Biochemist: The target is phosphoribosyl-AMP cyclohydrolase from Candidatus Aquicultor secundus: MQILEELKFDSNGLIPAIIQEVGTNEILMVAYMNKESVKKTIETGRTWFWSRSRQQYWCKGDTSGHIQNVKEIRYDCDADALLVLVEQVGVACHTGHKSCFFRAIDTTTGESVKIADPEITTL

The starting binder is this nanobody, numbered sequentially: QVQLVESGGGSVQPGGSLRLSCVVSGYTLSNFDVGWFRQVPGKGLEWVSGILAAVGLAYYADSVKGRFTISQDNAKNTVYLQMNSLKPEDTAMYYCAATLYGDSPSDPATYWGKGTQVTVSS

Backbone model:
């Protein structure tokens, strides 16, 4: 697959992947892929990541059923980051939040602020 | 350290019920996504049901919706699969799997039980 040769993986063989929901444009999560997980993602239409600490591939939502169906894969101008557009089944975060980015840093105080509740609680 | 132990399998006639249990050790259950999978010999694993144990949100494969219910008991660190209206097609080895998100949601690990057999036949 020629695209795997054009992407720039870091010194650990990894490329960051930003996962965005089609329609809402919400940024759901960020995780890392290696060459094989990018290939798995393209071939299966499901987001596949690489866990550095576990040295294992993982397919998002395989256990819970909250899968991410790939609709489009973009890469940045330096070819060293991916933007993956998905249809998200359920929520992306294991905490029940639609997005893993449910906490913010107050730029005046440096303090943590929760900006969303678990969507599961409201549904 | 993390261990998953399934139980509750057995033989039952069509239309019967069984309740599977998956006892999780090593961490508090709310740190996991837990799922049930099944496998018929010679075929691949089929995902059956899953639960976000942090919030108790359940999800099901179309083939089992309305017949199976996944639930949890945090005090016993256990996930259950209640299987009602069982069909011969439900005959399989059933496995629980748990994905631990630890300190980083981008670096999870998945652990598997050894399985429990469910047989549905007249």
């Amino acid at each position: 697959m020629q695209i795997l040769e054009e992407l720039k993986f870091d010194s650990n063989g990894l490329i960051p992947a930003i996962i965005q929901e089609v329609g809402t444009n919400e940024i759901l999560m960020v995780a890392y892929m290696n060459k094989e997980s990018v290939k798995k993602t393209i071939e299966t239409g499901r987001t596949w990541f690489w866990s550095r600490s576990r040295q294992q591939y993982w397919c998002k939502g395989d256990t819970s059923g909250h899968i991410q169906n790939v609709k489009e894969i973009r890469y940045d101008c330096d070819a060293d980051a991916l933007l993956v557009l998905v249809e998200q089944v359920g929520v992306a975060c294991h905490t029940g939040h639609k997005s893993c980015f449910f906490r913010a840093i107050d730029t005046t105080t440096g303090e943590s602020v929760k900006i969303a509740d678990p969507e599961i609680t409201t549904l | 350290q993390v261990q998953l132990v399934e139980s509750g399998g057995g033989s039952v006639q069509p239309g019967g019920s069984l309740r599977l249990s998956c006892v999780v050790s090593g961490y508090t259950l709310s740190n996991f996504d837990v799922g049930w999978f099944r496998q018929v010999p010679g075929k691949g694993l089929e995902w059956v049901s899953g639960i976000l144990a942090a919030v108790g949100l359940a999800y099901y494969a179309d083939s089992v919706k309305g017949r199976f219910t996944i639930s949890q008991d945090n005090a016993k660190n256990t996930v259950y699969l209640q299987m009602n209206s069982l069909k011969p097609e439900d005959t399989a080895m059933y496995y629980c799997a748990a994905t631990l998100y630890g300190d980083s949601p981008s670096d999870p690990a998945t652990y598997w039980g050894k399985g429990t057999q469910v047989t549905v036949s007249s």

Structural biologist: Every structure and outcome we discuss is a model's prediction, not a measurement.

Biochemist: Does Y59M reduce predicted binding?

Structural biologist: No, it increases it, and this mutant becomes the reference. In CDR2, methionine lies against target G65, H66 and V89, just as tyrosine does. A flexible chain may fit there better, though the unchanged contacts don't explain the gain.

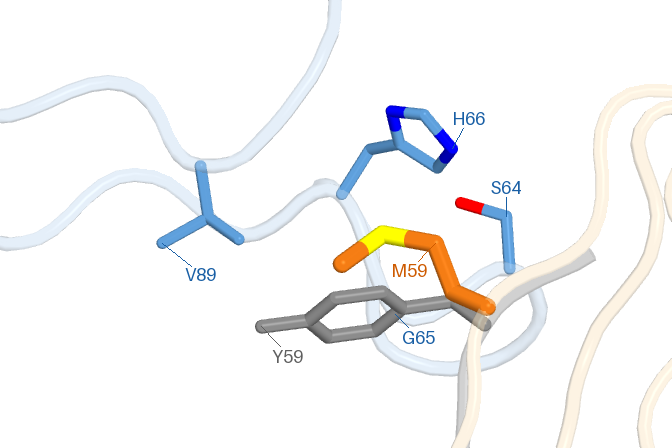
Y59M beside target S64, G65, H66 and V89, with the old side chain gray, the new one orange and target residues blue. The close-ups each come from a single predicted structure, whose polar contacts are dashed; the text follows the consensus of the predictions, so the two can differ.

Biochemist: Does A58R cost us anything?

Structural biologist: No cost; predicted binding holds, and the reference stays. This CDR2 residue trades a glancing contact with target T121 for equally faint ones with T122 and L123.

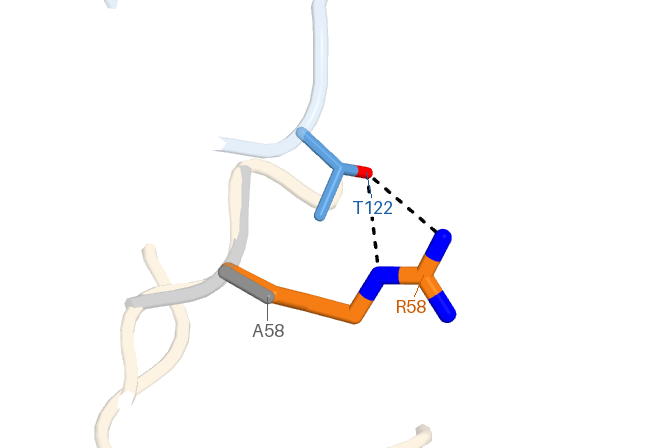
A58R beside target T122.

Biochemist: Could you tell me whether G35N with Y111R improves affinity?

Structural biologist: No, predicted affinity drops sharply. G35 in CDR1 grazes target T63, and Y111 in CDR3 grazes target R54, but the mutant cannot be placed reliably. Either mutation could be responsible.

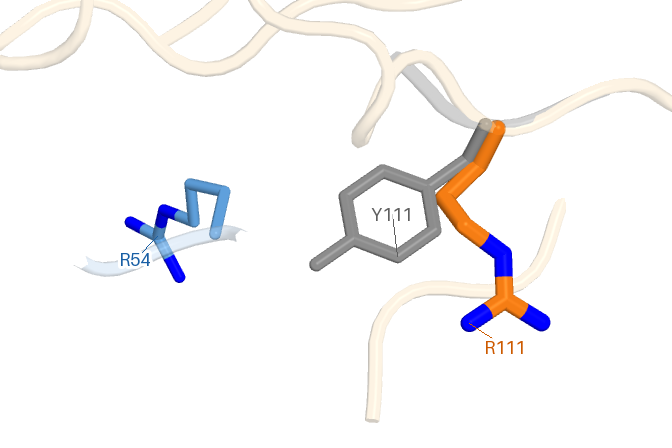
Y111R overlaid on the reference pose, with target R54.

Biochemist: Give me a call on D33K: keep, cut, or indifferent?

Structural biologist: Cut; modelled binding is far worse. D33 in CDR1 rests against target S64, and with lysine no convincing binding mode emerges. The longer chain or reversed charge may suit that loop poorly.

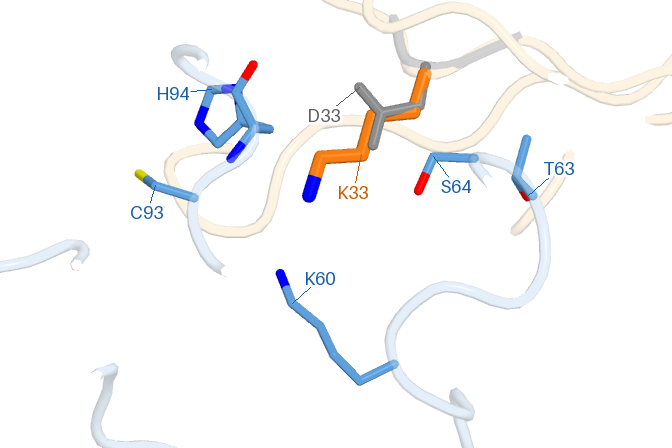
D33K overlaid on the reference pose, with target K60, T63, S64, C93 and H94.

Biochemist: Does A97G undermine what the reference does well?

Structural biologist: No, it keeps pace in the predictions, but isn't carried forward. Either residue at this CDR3 position only brushes target T63, so the methyl group seems to add little.

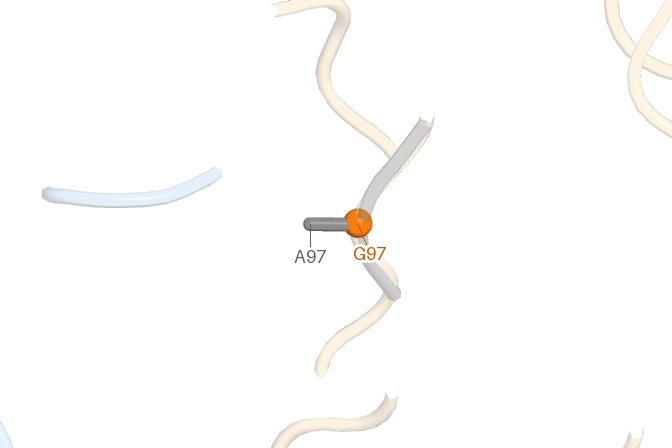
A97G, with no target residue near enough to draw.

Biochemist: Consider L52P. Does it raise, lower, or preserve binding?

Structural biologist: It lowers predicted binding greatly. Proline keeps this CDR2 position's contact with target H66 and adds S64. Binder D33 also gains target T63, and binder L57 gains a backbone hydrogen bond to H66. However, binder V55 and D107 lose their packing against target T95 and S51, respectively. Proline's rigid backbone may shift the overall fit.

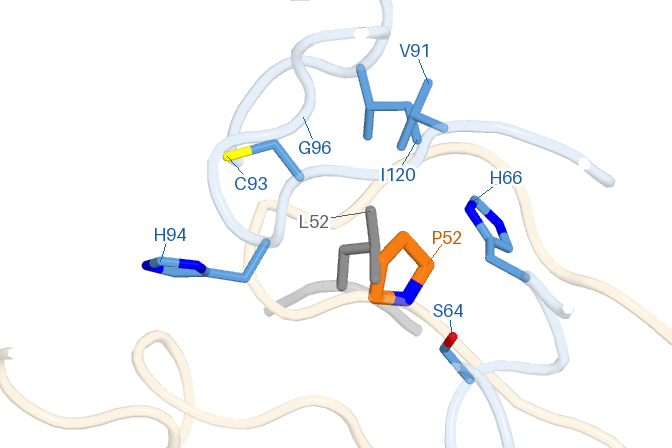
L52P among target residues including S64, H66 and H94.

Biochemist: Does T99D with G102T reduce predicted binding?

Structural biologist: No, it increases it, and both CDR3 mutations enter the reference. D99 retains threonine's hydrogen bond to target T63 and also packs against it. T102 lightly touches target R54, where glycine has no lasting contact. A carboxylate is a good partner for a hydroxyl, but neither mutation can be credited alone.

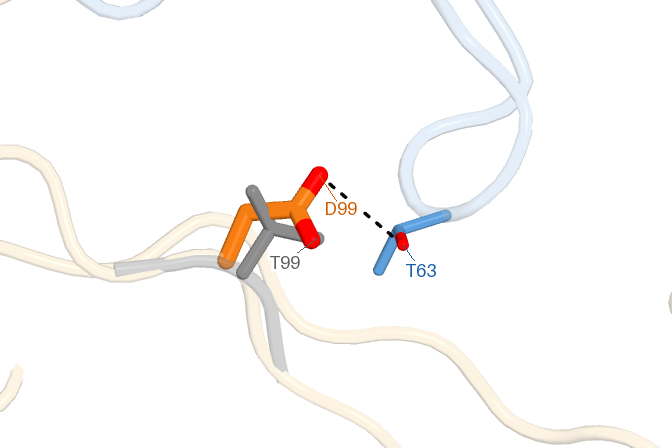
T99D beside target T63.

Biochemist: Does D107L cost us anything?

Structural biologist: No, it gains predicted binding and joins the reference. This CDR3 position gives up hydrogen bonds to target S51 and S53, keeps its backbone bond to R54, and now nestles against F49, W50 and W58 as well as S51. Binder D99 also gains a hydrogen bond to target W58. Covering that aromatic patch with a hydrophobic side chain probably outweighs the lost bonds.

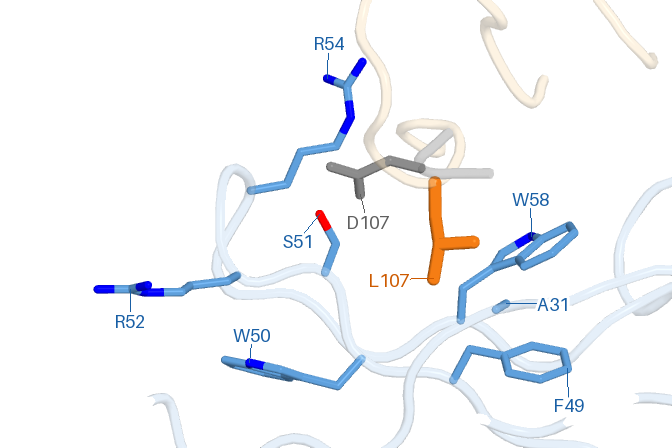
D107L among target residues including F49, W50, S51, R54 and W58.

Biochemist: Can you say whether G35Y with L107I improves affinity?

Structural biologist: No, computed affinity falls steeply. The reference has G35 near target T63 and L107 on the aromatic patch, whereas the mutant has no dependable placement. Tyrosine may crowd the interface, or isoleucine's branching may spoil the fit; I can't separate them.

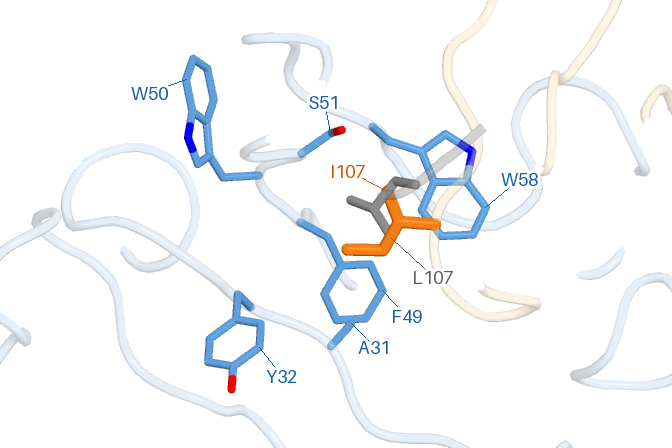
L107I among target residues including F49, W50, S51 and W58.

Biochemist: Your call on Y101P: keep, cut, or indifferent?

Structural biologist: Cut; predicted binding is much worse. Proline still meets target H94, as tyrosine does, but binder D99 loses its hydrogen bond to target W58. That suggests proline distorts CDR3.

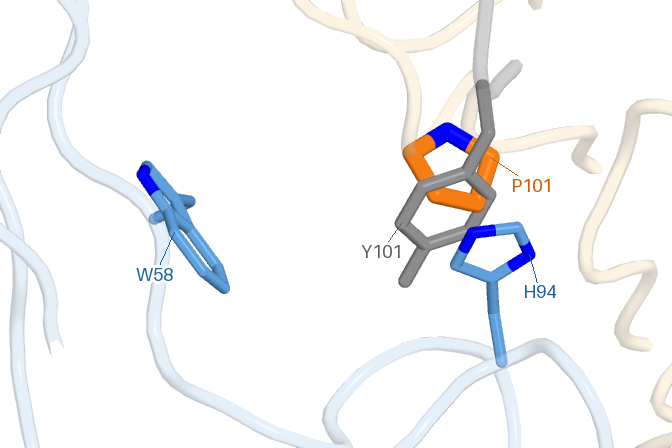
Y101P with target W58 and H94.

Biochemist: Does T110R undermine the reference?

Structural biologist: Yes, it severely undermines predicted binding. T110 in CDR3 skims target Q56, W58 and T63, and with arginine the binder's position becomes uncertain. A long, charged chain may not fit there, particularly near the target's positive R54.

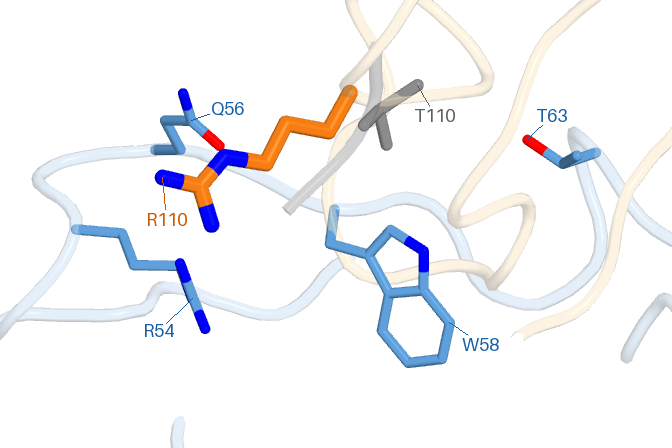
T110R overlaid on the reference pose, with target R54, Q56, W58 and T63.

Biochemist: Consider G35P. Does it raise, lower, or preserve binding?

Structural biologist: It lowers modelled binding drastically. Glycine makes only slight contact with target T63, yet proline leaves no credible complex. The asparagine and tyrosine mutants fare similarly, so this position may need glycine's size or flexibility, though only proline is tested alone.

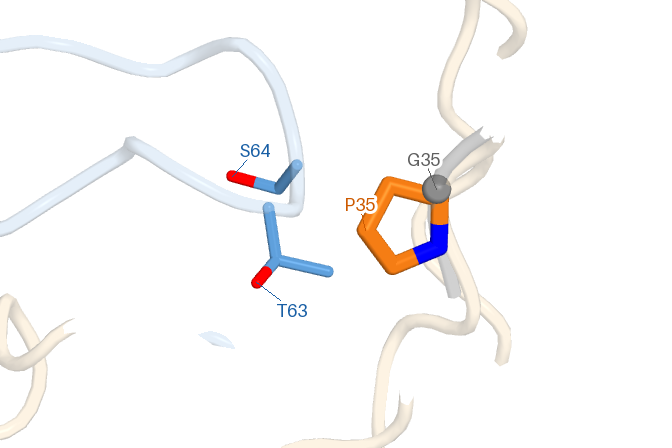
G35P overlaid on the reference pose, with target T63 and S64.

Biochemist: Does S104K with T110I reduce binding?

Structural biologist: No, predicted binding holds, and the reference is unchanged. In CDR3, K104 loses serine's faint contacts with target S53 and R54. I110 sits more firmly than threonine against target Q56 and W58, adding a backbone hydrogen bond to Q56. The effects may be small or may cancel.

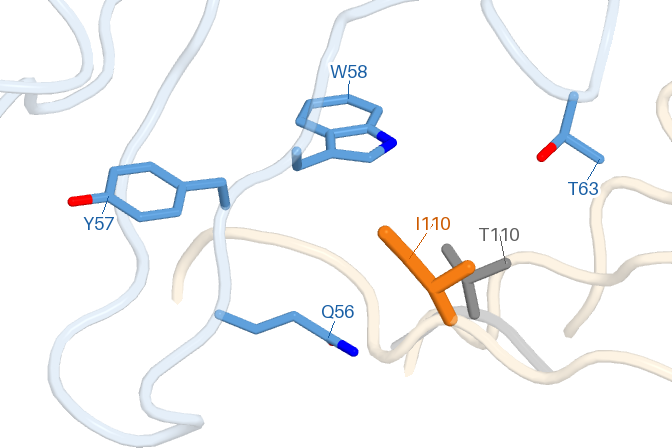
T110I with target Q56, Y57, W58 and T63.

Biochemist: Does V34E cost us anything?

Structural biologist: Yes, predicted binding weakens. This CDR1 residue goes from grazing target T63 to grazing S64 too, and binder L57 picks up target T121. Those contacts don't explain the loss. The position usually faces a nanobody's core, where a charge could be disruptive.

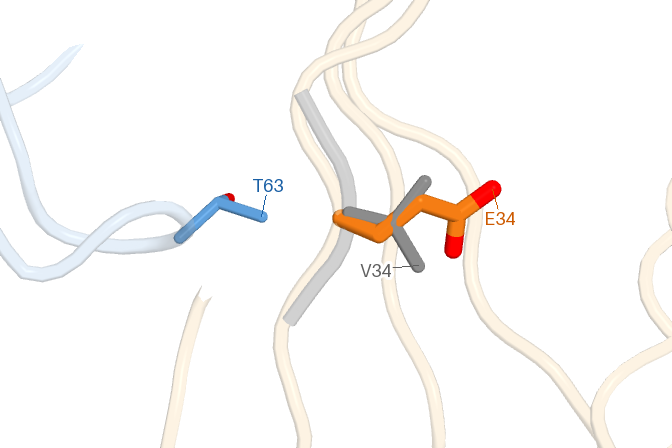
V34E beside target T63.

Biochemist: Could you tell me whether D33S with A58L improves affinity?

Structural biologist: No, expected affinity drops. D33's packing against target S64 gives way to serine's loose contacts with T63, S64 and H94. L58 just reaches target T121 and L123, where alanine now has no stable partner. Losing aspartate is a plausible cause, given D33K, but isn't isolated here.

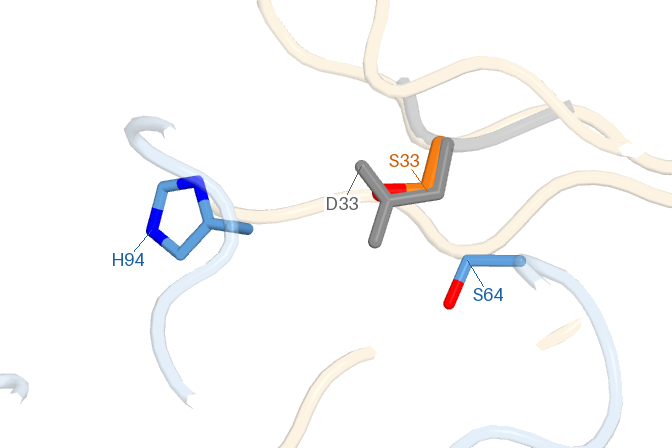
D33S with target S64 and H94.

Biochemist: And V55A: keep, cut, or indifferent?

Structural biologist: Indifferent; predicted binding is flat, so valine stays. In CDR2 it rests on target T95 and P118, while alanine merely skims T95, G96 and E119. Binder L52 and L57 gain contacts with target H94 and T121, respectively, perhaps compensating.

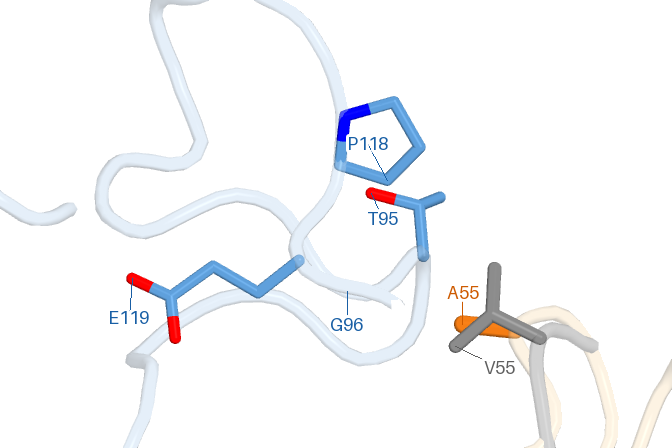
V55A with target T95, G96, P118 and E119.

Biochemist: Does S104N with S106G undermine the reference?

Structural biologist: No, it keeps pace in modelled binding, without replacing it. Both CDR3 positions let go of target S53 and R54, which S104 brushes and S106 hydrogen-bonds. Those bonds may be worth little because water can substitute for them.

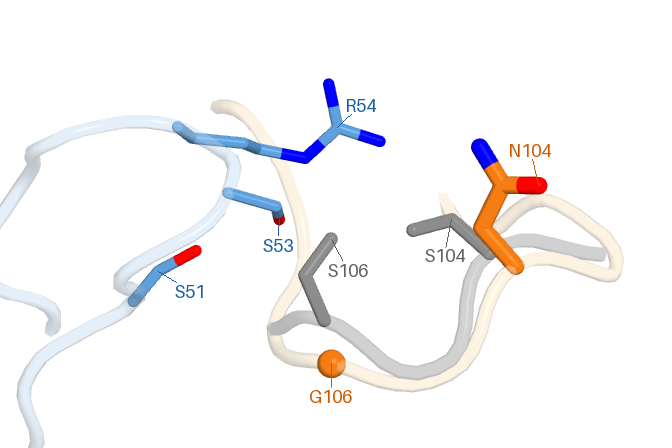
S104N and S106G with target S51, S53 and R54.

Biochemist: Consider G50V with L52V. Do they raise, lower, or preserve binding?

Structural biologist: They lower predicted binding greatly. In CDR2, G50 lightly meets target T63 and S64, and L52 leans on target H66; the mutant finds no trustworthy pose. Added bulk at 50 or shorter reach at 52 could be responsible.

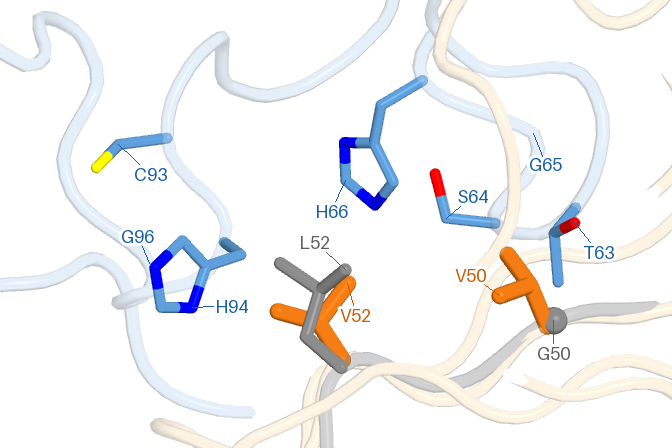
G50V and L52V overlaid on the reference pose, with target residues including T63, S64 and H66.

Biochemist: Which design comes out best overall?

Structural biologist: The one carrying Y59M, T99D, G102T and D107L, which has a confidently modelled interface and far better predicted binding than the start: QVQLVESGGGSVQPGGSLRLSCVVSGYTLSNFDVGWFRQVPGKGLEWVSGILAAVGLAMYADSVKGRFTISQDNAKNTVYLQMNSLKPEDTAMYYCAADLYTDSPSLPATYWGKGTQVTVSS

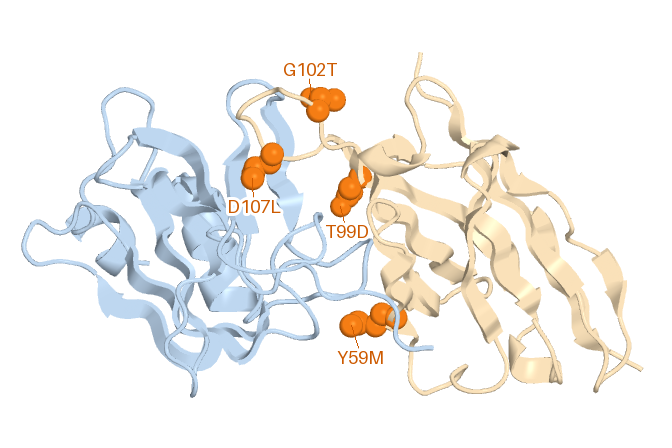
The final complex, with the target pale blue, the binder pale orange and the mutated side chains as orange spheres.

Biochemist: So what does this target want from a binder?

Structural biologist: The predictions favor leucine at binder 107 against target F49, W50 and W58, and methionine at binder 59 against target G65, H66 and V89. They also favor binder D99, hydrogen-bonding to target T63 and W58, in combination with binder T102.

The target's T63 to H66 loop is held by binder D33 and the hydrophobic F37, W47, L52 and L57, although F37, W47 and L57 are never varied. Binder Y101, P108 and A109 cover target H94, W58 and R54, respectively. Binder positions 55, 97, 104 and 106 tolerate the replacements tried, and 58 accepts arginine.

On the binder, the predictions favor keeping aspartate at 33 and glycine at 35, and possibly at 50. They disfavor proline at 35, 52 or 101, and the charged residues K33, E34 and R110.